# A minibinder for an FeS cluster biogenesis protein

The target is an FeS cluster biogenesis domain-containing protein from Paenibacillus.

Target sequence: MMIQLTEAAEQKLKGKLSNSPGVIRLIHDSEGCGCVMSAVPGLEIIEQPGENDVALDTKASYPIYMSRNHEVFFEEALMLDLNSSGLHFRLSSTGQTYSTNVKLVDRRLKA

Starting binder: GEEHEEGGSLAAIRRMKRKAKRIIRRIRRRLKKEDDPDMRKFLIKIKRELKIIIKILDELENQ

Predicted starting complex, target first:
Amino acid sequence: MMIQLTEAAEQKLKGKLSNSPGVIRLIHDSEGCGCVMSAVPGLEIIEQPGENDVALDTKASYPIYMSRNHEVFFEEALMLDLNSSGLHFRLSSTGQTYSTNVKLVDRRLKA
Amino acid sequence: GEEHEEGGSLAAIRRMKRKAKRIIRRIRRRLKKEDDPDMRKFLIKIKRELKIIIKILDELENQ
């Protein structure tokens, strides 16, 4: 499974990582109801990958992970861009747009 | 009198069914190579839930 980032998306994520340790994780968020059809993709910054995280193939200058539990919800080749507002992200494949409002949440512990 | 059903919802139902079927295909492909019992149990559960959703959507489509 691979993810290609546009230059704009790569720069925005790099800025949010800043110079602190961290990795990016793409998730399929099925919060609350447990309903697979209501889930939305999301991005997280985490301190390190967990045991169930696998690295996505990418040319980005930082590692990007996904939980093995979430792989089936995504196609093999993904693209991440900024959305039209430039505040959040657009996640797509050649066959579909998954979301135009993918939000980034920094889960790293503060001081 | 005679009524027209509300339109538009059929397109949403069909789109949701296509999404569910695509995920099921990926689950079936993954199950052919997945050896972890906990992961297999999770995938089988998700596939079952998606099949139920498809049955419900089929019923709604035929109303």
């Amino acid at each position: 499974m691979m993810i290609q980032l546009t230059e704009a998306a790569e720069q925005k994520l790099k800025g949010k990582l800043s110079n602190s340790p961290g990795v990016i994780r793409l998730i399929h968020d099925s919060e609350g109801c447990g309903c697979v059809m209501s889930a939305v993709p999301g991005l997280e910054i985490i301190e390190q990958p967990g045991e169930n995280d696998v690295a996505l193939d990418t040319k980005a200058s930082y590692p990007i992970y996904m939980s093995r539990n979430h792989e089936v919800f995504f196609e093999e080749a993904l693209m991440l861009d900024l959305n039209s507002s430039g505040l959040h992200f657009r996640l797509s494949s050649t066959g579909q747009t998954y979301s135009t409002n993918v939000k980034l949440v920094d889960r790293r512990l503060k001081a | 009198g005679e009524e027209h059903e509300e339109g538009g919802s059929l397109a949403a139902i069909r789109r949701m069914k296509r999404k569910a079927k695509r995920i099921i295909r990926r689950i079936r492909r993954r199950l052919k190579k997945e050896d972890d019992p906990d992961m297999r149990k999770f995938l089988i559960k998700i596939k079952r839930e998606l099949k139920i959703i498809i049955k419900i959507l089929d019923e709604l489509e035929n109303q």

All structures and binding outcomes here are computed predictions, not measurements.

## The binder's two helices

Is predicted binding enhanced by lysine in place of the binder's Arg26, glutamate in place of Met39 and isoleucine in place of Leu50? No, it is diminished. Lys26 still hydrogen-bonds to the target's backbone and adds a salt bridge to its Glu76, but loses arginine's packing against its Phe74. Glu39 gives up the target's Asn69, while Ile50 keeps leucine's partners. The lost packing may outweigh the new charge pair, and the starting design stays best.

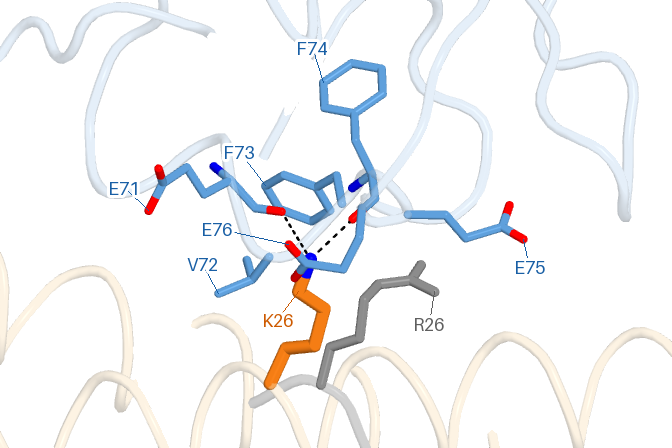
Lysine (orange) in place of the binder's Arg26 (gray), with target residues Glu71 to Glu76 (blue). Dashes in these pictures mark polar contacts in a single prediction; the text counts only contacts that most of the models share.

What is the predicted effect of threonine in place of both the binder's Ile46 and Ile53? It is favourable: binding improves, and both changes carry forward. On the second helix, Thr46 still meets the target's Val36 and Phe73, and Thr53 its Met37. Threonine is branched like isoleucine but smaller and more polar. With the partners unchanged, the contacts do not explain the gain.

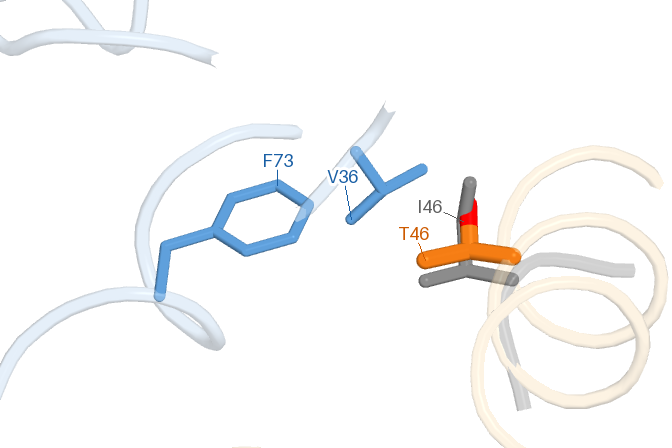
Threonine in place of the binder's Ile46, with the target's Val36 and Phe73.

Is predicted binding stronger or weaker with valine in place of the binder's Met39, histidine in place of Phe42 and phenylalanine in place of Thr53? It is weaker, so the threonine design stands. Val39 no longer reaches the target's Asn69, and His42 loses its Phe73. Phe53 adds the target's Cys35, which apparently cannot offset the smaller side chains at the helix's other end.

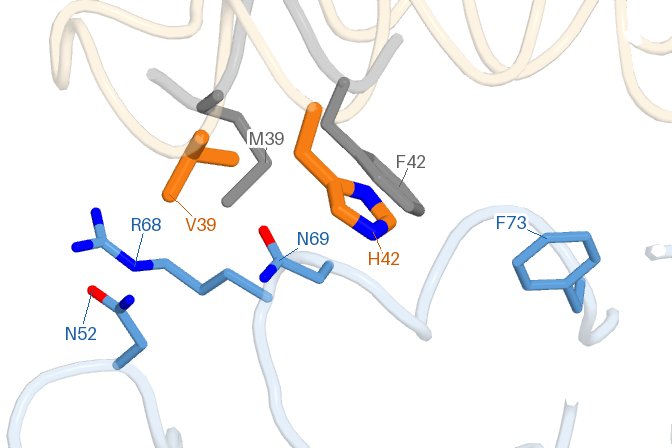
Valine and histidine in place of the binder's Met39 and Phe42, with the target's Arg68, Asn69 and Phe73.

## The arginines facing the target's Val72

With methionine in place of the binder's Arg30 and aspartate in place of Lys45, would the binder be expected to hold on more firmly? No, far less firmly, and neither change is kept. Met30 still rests against the target's Val72 and avoids the like charge of its Arg68, but cannot form the salt bridge to its Glu71. That loss is a likely cause. Position 45 makes no lasting contact either way, though aspartate could weaken the helix.

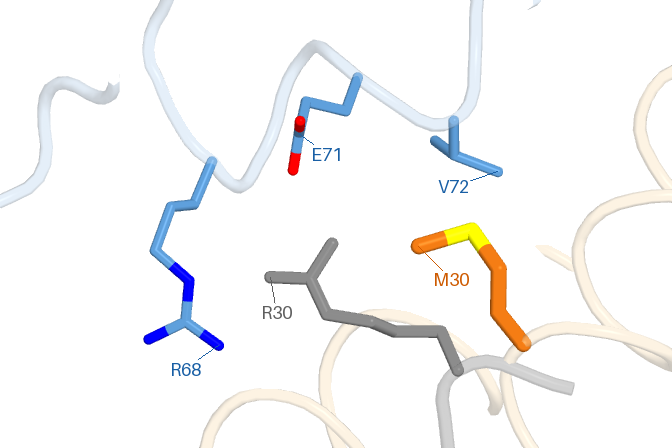
Methionine in place of the binder's Arg30, with the target's Arg68, Glu71 and Val72.

Which category fits glutamate in place of the binder's Arg26, isoleucine in place of Thr46 and aspartate in place of Glu49: affinity-enhancing, reducing or neutral? The design is predicted to be strongly affinity-reducing and is discarded. No reliable bound arrangement emerges, so new contacts cannot be read. Arg26 donated a hydrogen bond to the backbone of the target's Val72, which glutamate cannot do, and nearby target glutamates may repel it. The other changes both affect contacts with the target's Val36 and could contribute.

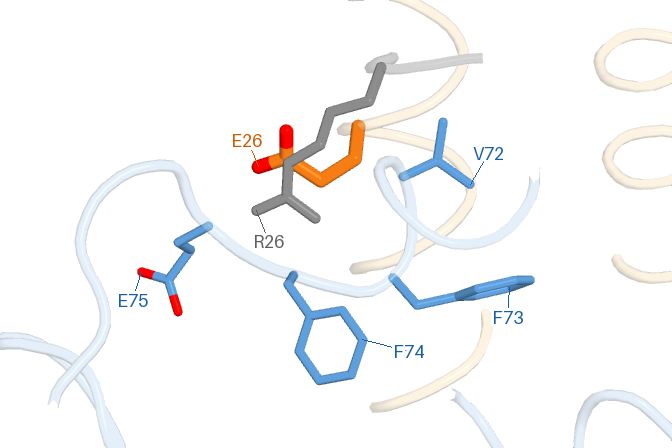
Glutamate in place of the binder's Arg26, with target residues Val72 to Glu75.

Do glutamine in place of the binder's Arg26 and asparagine in place of Thr53 enhance modelled binding? No, they diminish it and are dropped. Gln26 hydrogen-bonds to the backbone of the target's Val72 and Phe74 but, like lysine, loses the packing against Phe74. Asn53 still touches the target's Met37, while the binder's Ala20 leaves it. Hydrogen bonds alone may not replace arginine's long, flat-tipped side chain.

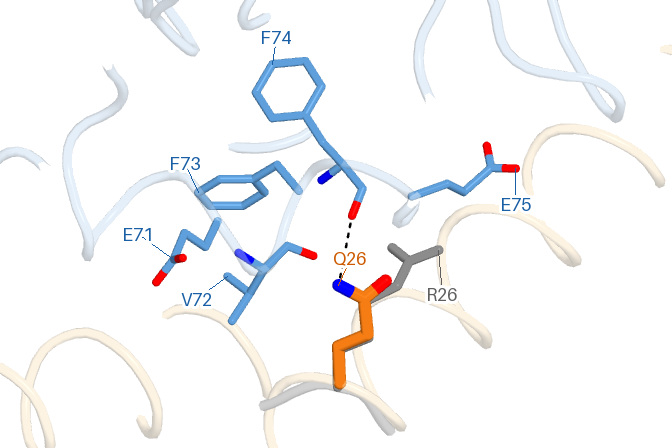
Glutamine in place of the binder's Arg26, with target residues Glu71 to Glu75.

## The first helix and connecting loop

How is binding expected to respond to threonine in place of the binder's Arg15, histidine in place of Arg22 and lysine in place of Glu34? Favourably: it improves, and this becomes the best design so far, carrying all three changes. Positions 15 and 22 stay clear of the target. In the loop, Lys34 gives up glutamate's salt bridge to the target's Arg68, and the binder's Asp36 regains one it had in the starting design. That pairing may suit the loop better, but no single change can be credited.

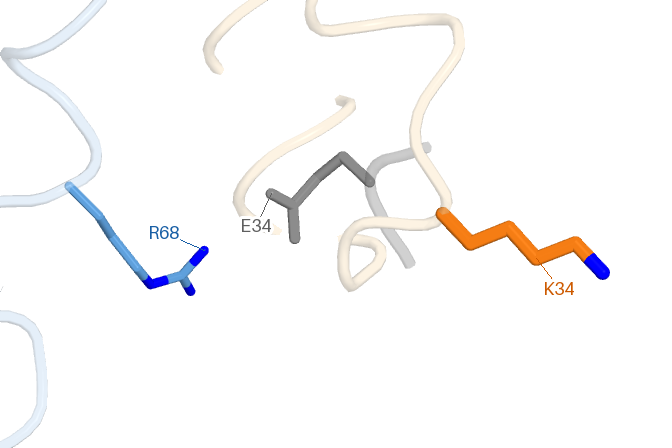
Lysine in place of the binder's Glu34, with the target's Arg68.

Take phenylalanine in place of the binder's Ile23, threonine in place of Ile27 and tyrosine in place of Thr53: is predicted binding stronger or weaker? Much weaker, so none is retained. Phe23 reaches beyond the target's Phe73 to its His28, Val36 and Met37, and Tyr53 presses closer to its Met37. However, Thr27 only grazes the target's Val72, and the binder's Leu43 loses it. Covering Val72 seems to matter more than adding contacts elsewhere.

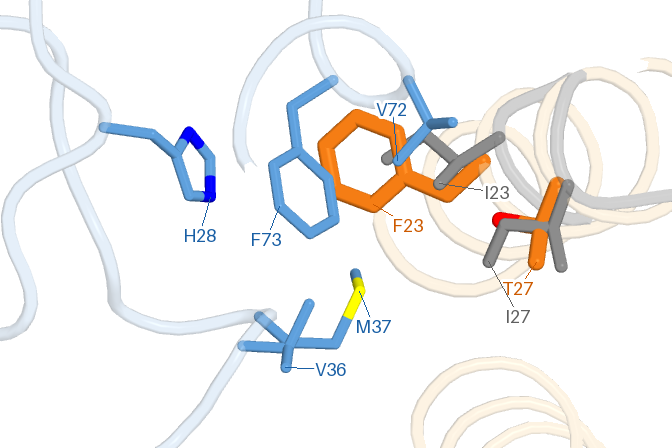
Phenylalanine and threonine in place of the binder's Ile23 and Ile27, with the target's His28, Val36, Met37, Val72 and Phe73.

Would proline in place of the binder's Glu3 and valine in place of Glu59 give a firmer predicted hold? No, it is about as firm as before, and the changes are not adopted. Both positions lie near the binder's ends and engage the target neither before nor after, which fits the neutral result.

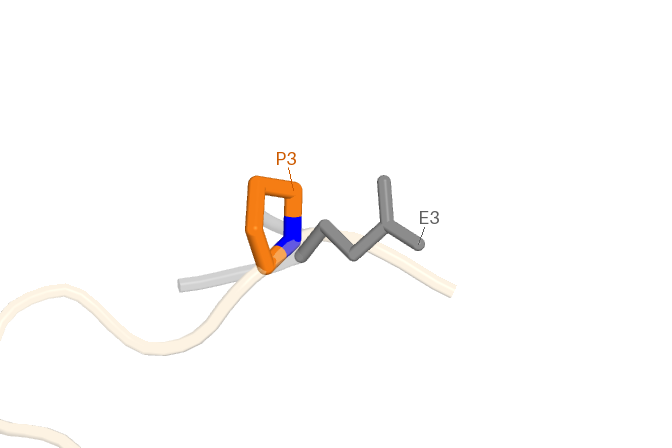
Proline in place of the binder's Glu3, with no target residue near enough to show.

How would you categorise isoleucine in place of the binder's Lys19 together with arginine in place of Asp35? The pair is computed to be affinity-reducing and is set aside. Ile19 turns glancing contacts with the target's Met37 and Gln96 into closer packing. In the loop, though, Arg35 loses aspartate's light contact with the target's Arg68, and the binder's Asp36 loses its salt bridge there. Another positive charge may push the loop away.

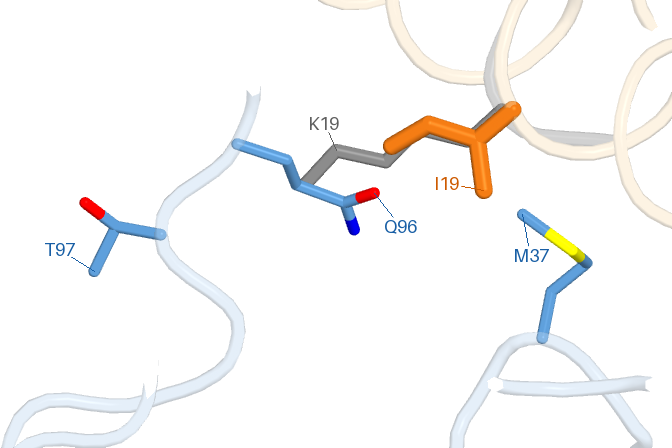
Isoleucine in place of the binder's Lys19, with the target's Met37, Gln96 and Thr97.

Is predicted binding enhanced by glycine in place of the binder's Arg25, glutamate in place of Arg28 and valine in place of Glu59? No, it is essentially unaltered, and the best design so far stands. None of these positions engages the target, before or after, which probably explains why even a charge reversal is tolerated.

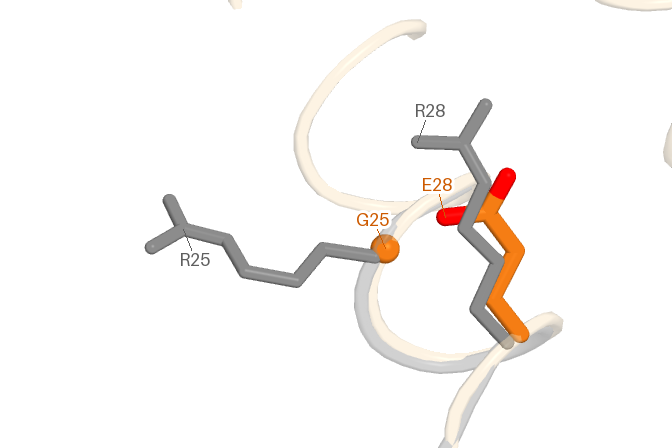
Glycine and glutamate in place of the binder's Arg25 and Arg28, with no target residue near enough to show.

## Around the target's Val72 and Phe73

What effect is predicted for tryptophan in place of the binder's Phe42 and isoleucine in place of Thr53? An unfavourable one: binding suffers, and neither is kept. Trp42 retains the target's Asn69 and Phe73 and adds its Val72, while Ile53 sits closer against its Met37. Yet the binder's Arg30 and Leu43 both lose Val72, suggesting that the larger ring displaces its neighbours.

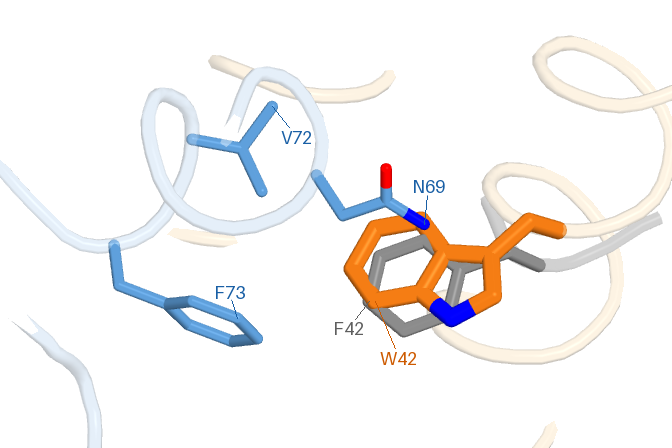
Tryptophan in place of the binder's Phe42, with the target's Asn69, Val72 and Phe73.

Should tyrosine in place of the binder's Arg26 and histidine in place of Ile27 make modelled binding stronger or weaker? It comes out far weaker, with no dependable placement on the target, and both are rejected. Both original residues lay against the target's Val72, and Arg26 also bonded to the backbone there and at Phe74. Rigid rings plausibly reproduce neither arginine's reach nor isoleucine's nonpolar fit.

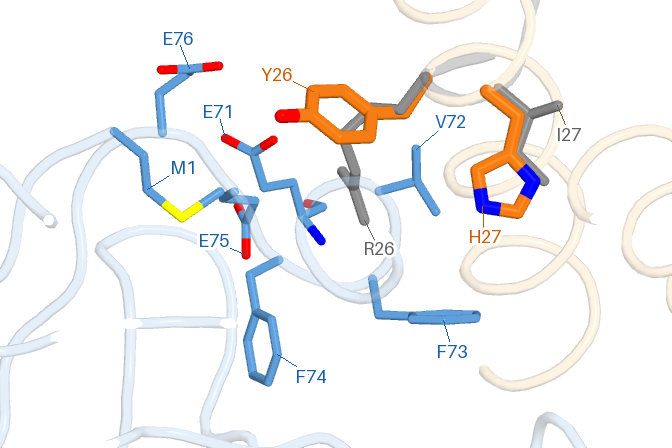
Tyrosine and histidine in place of the binder's Arg26 and Ile27, overlaid on the earlier design's pose, with target residues Glu71 to Glu76.

Is a firmer hold expected with valine in place of the binder's Ile23, serine in place of Arg26 and proline in place of Asp36? No, a far looser one, so these changes go no further. Val23 keeps the target's Phe73, but Ser26 loses the backbone hydrogen bonds and only brushes its Val72. Pro36 cannot form the salt bridge to the target's Arg68. The binder shifts position, perhaps because both anchors go at once.

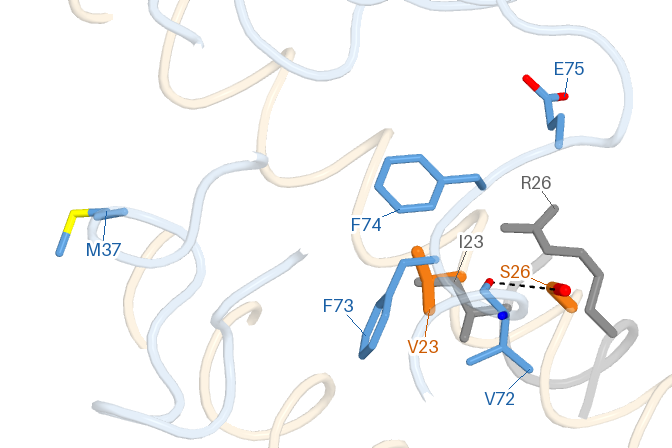
Serine and valine in place of the binder's Arg26 and Ile23, with the target's Met37 and Val72 to Glu75.

Are asparagine in place of the binder's Lys19 and alanine in place of Arg26 predicted to be affinity-enhancing, reducing or neutral? Strongly affinity-reducing, and they are not carried forward. Ala26 still touches the target's Val72 but loses its Phe74 and the backbone hydrogen bonds. Asn19 just skims the target's Gln96, and the binder's His22 newly meets its Glu75. Since Lys19's contacts were faint, losing arginine is the likelier cause.

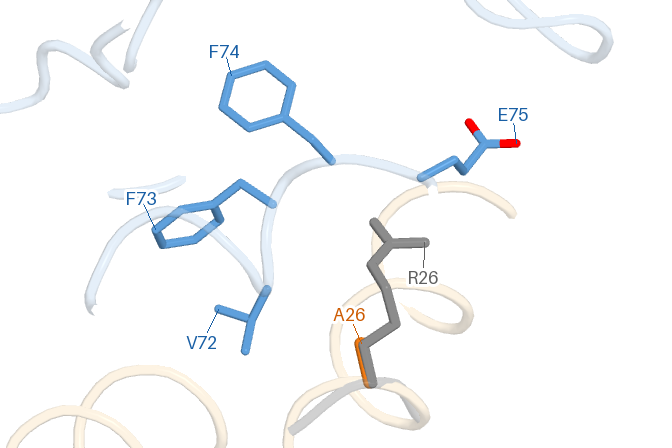
Alanine in place of the binder's Arg26, with target residues Val72 to Glu75.

Does computed binding improve with glutamate in place of the binder's Ile27 and tyrosine in place of Phe42? No, it is greatly diminished, and both are discarded. The model finds no trustworthy complex. Glutamate would put a charge where isoleucine covered the target's nonpolar Val72, and tyrosine adds a hydroxyl to the ring that met its Asn69 and Phe73. Burying the charge seems costlier, though the two are not tested apart.

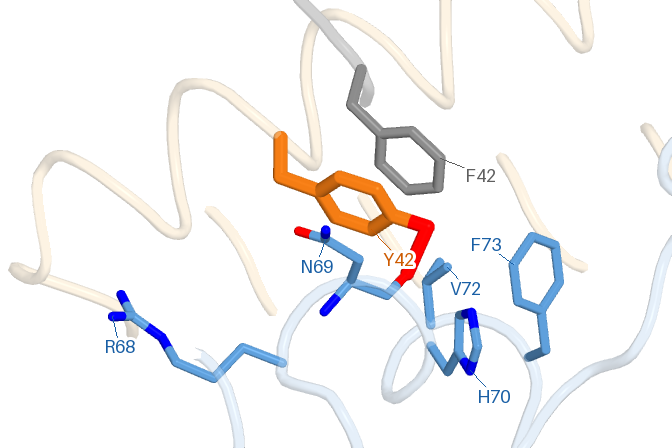
Tyrosine in place of the binder's Phe42, with the target's Arg68, Asn69, His70, Val72 and Phe73.

## Beside the target's Arg68 and Asn69

How would you characterise asparagine in place of the binder's Met39, threonine in place of Phe42 and valine in place of Thr53? Very unfavourable: predicted binding suffers badly, and none is kept. Asn39 hydrogen-bonds to the target's Asn52 but leaves its Arg68, and Thr42 loses its Phe73 and scarcely reaches its Asn69. The binder's Arg26 also loses its bond to the target's Phe74, and Arg30 slips off Val72. New hydrogen bonds and Val53's closer fit against the target's Met37 apparently cannot replace the lost bulk.

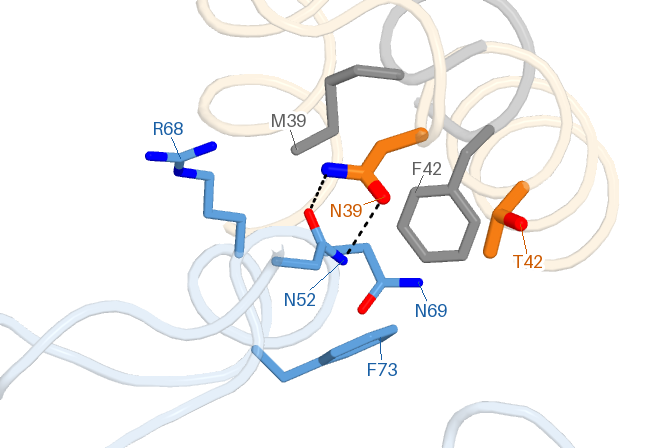
Asparagine and threonine in place of the binder's Met39 and Phe42, with the target's Asn52, Arg68, Asn69 and Phe73.

With leucine in place of the binder's Arg30 and tyrosine in place of Met39, is predicted binding stronger or weaker? Far weaker, so the best design so far is unchanged. Leu30, like methionine earlier, forfeits the salt bridge to the target's Glu71, and it hardly meets Val72. Tyr39 keeps the target's Arg68 but loses its Asn69. The binder's Asp36 and Leu43 lose their partners too, so the disruption appears to spread.

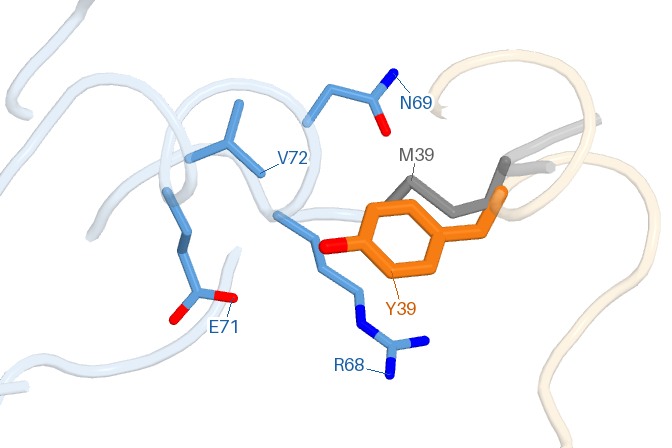
Tyrosine in place of the binder's Met39, with the target's Arg68, Asn69, Glu71 and Val72.

## What the target wants

The best design overall has threonine in place of Arg15, Ile46 and Ile53, histidine in place of Arg22 and lysine in place of Glu34. It is predicted to bind far better than the start, with a confidently modelled interface.

Final binder: GEEHEEGGSLAAIRTMKRKAKHIIRRIRRRLKKKDDPDMRKFLIKTKRELKITIKILDELENQ

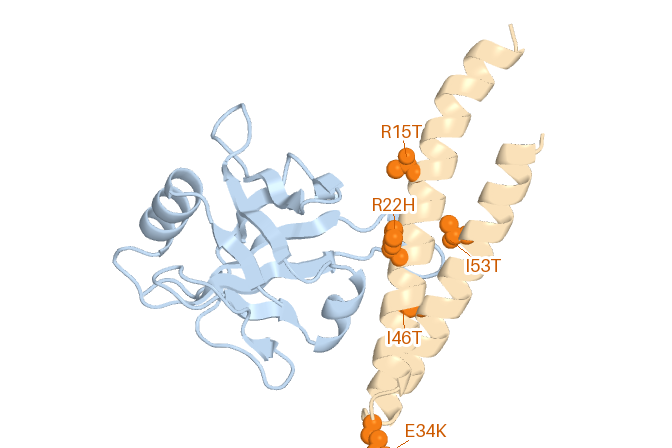
The final complex, with the target pale blue, the binder pale orange and side chains that differ from the start as orange spheres.

The predictions favour a binder that surrounds the target's Val72 and Phe73 with nonpolar side chains: Ile23, Ile27, Phe42 and Leu43. The binder's flexible Met39 spans the target's Arg68 and Asn69, while its Ala20, Glu49 and Leu50 cover the target's Val36 and Met37. Small threonines suit binder positions 46 and 53.

They also favour three charged anchors on the binder. Arg26 combines backbone hydrogen bonds with packing at the target's Val72 and Phe74, Arg30 pairs with its Glu71, and Asp36 pairs with its Arg68.

Changes were tested in groups, so individual lessons remain inferences. Still, the predictions argue against replacing either arginine, putting a polar residue at binder position 27, departing from Met39 or Phe42, or placing arginine at position 35. They also discourage bulky side chains that gain contacts while their neighbours lose hold of the target's Val72.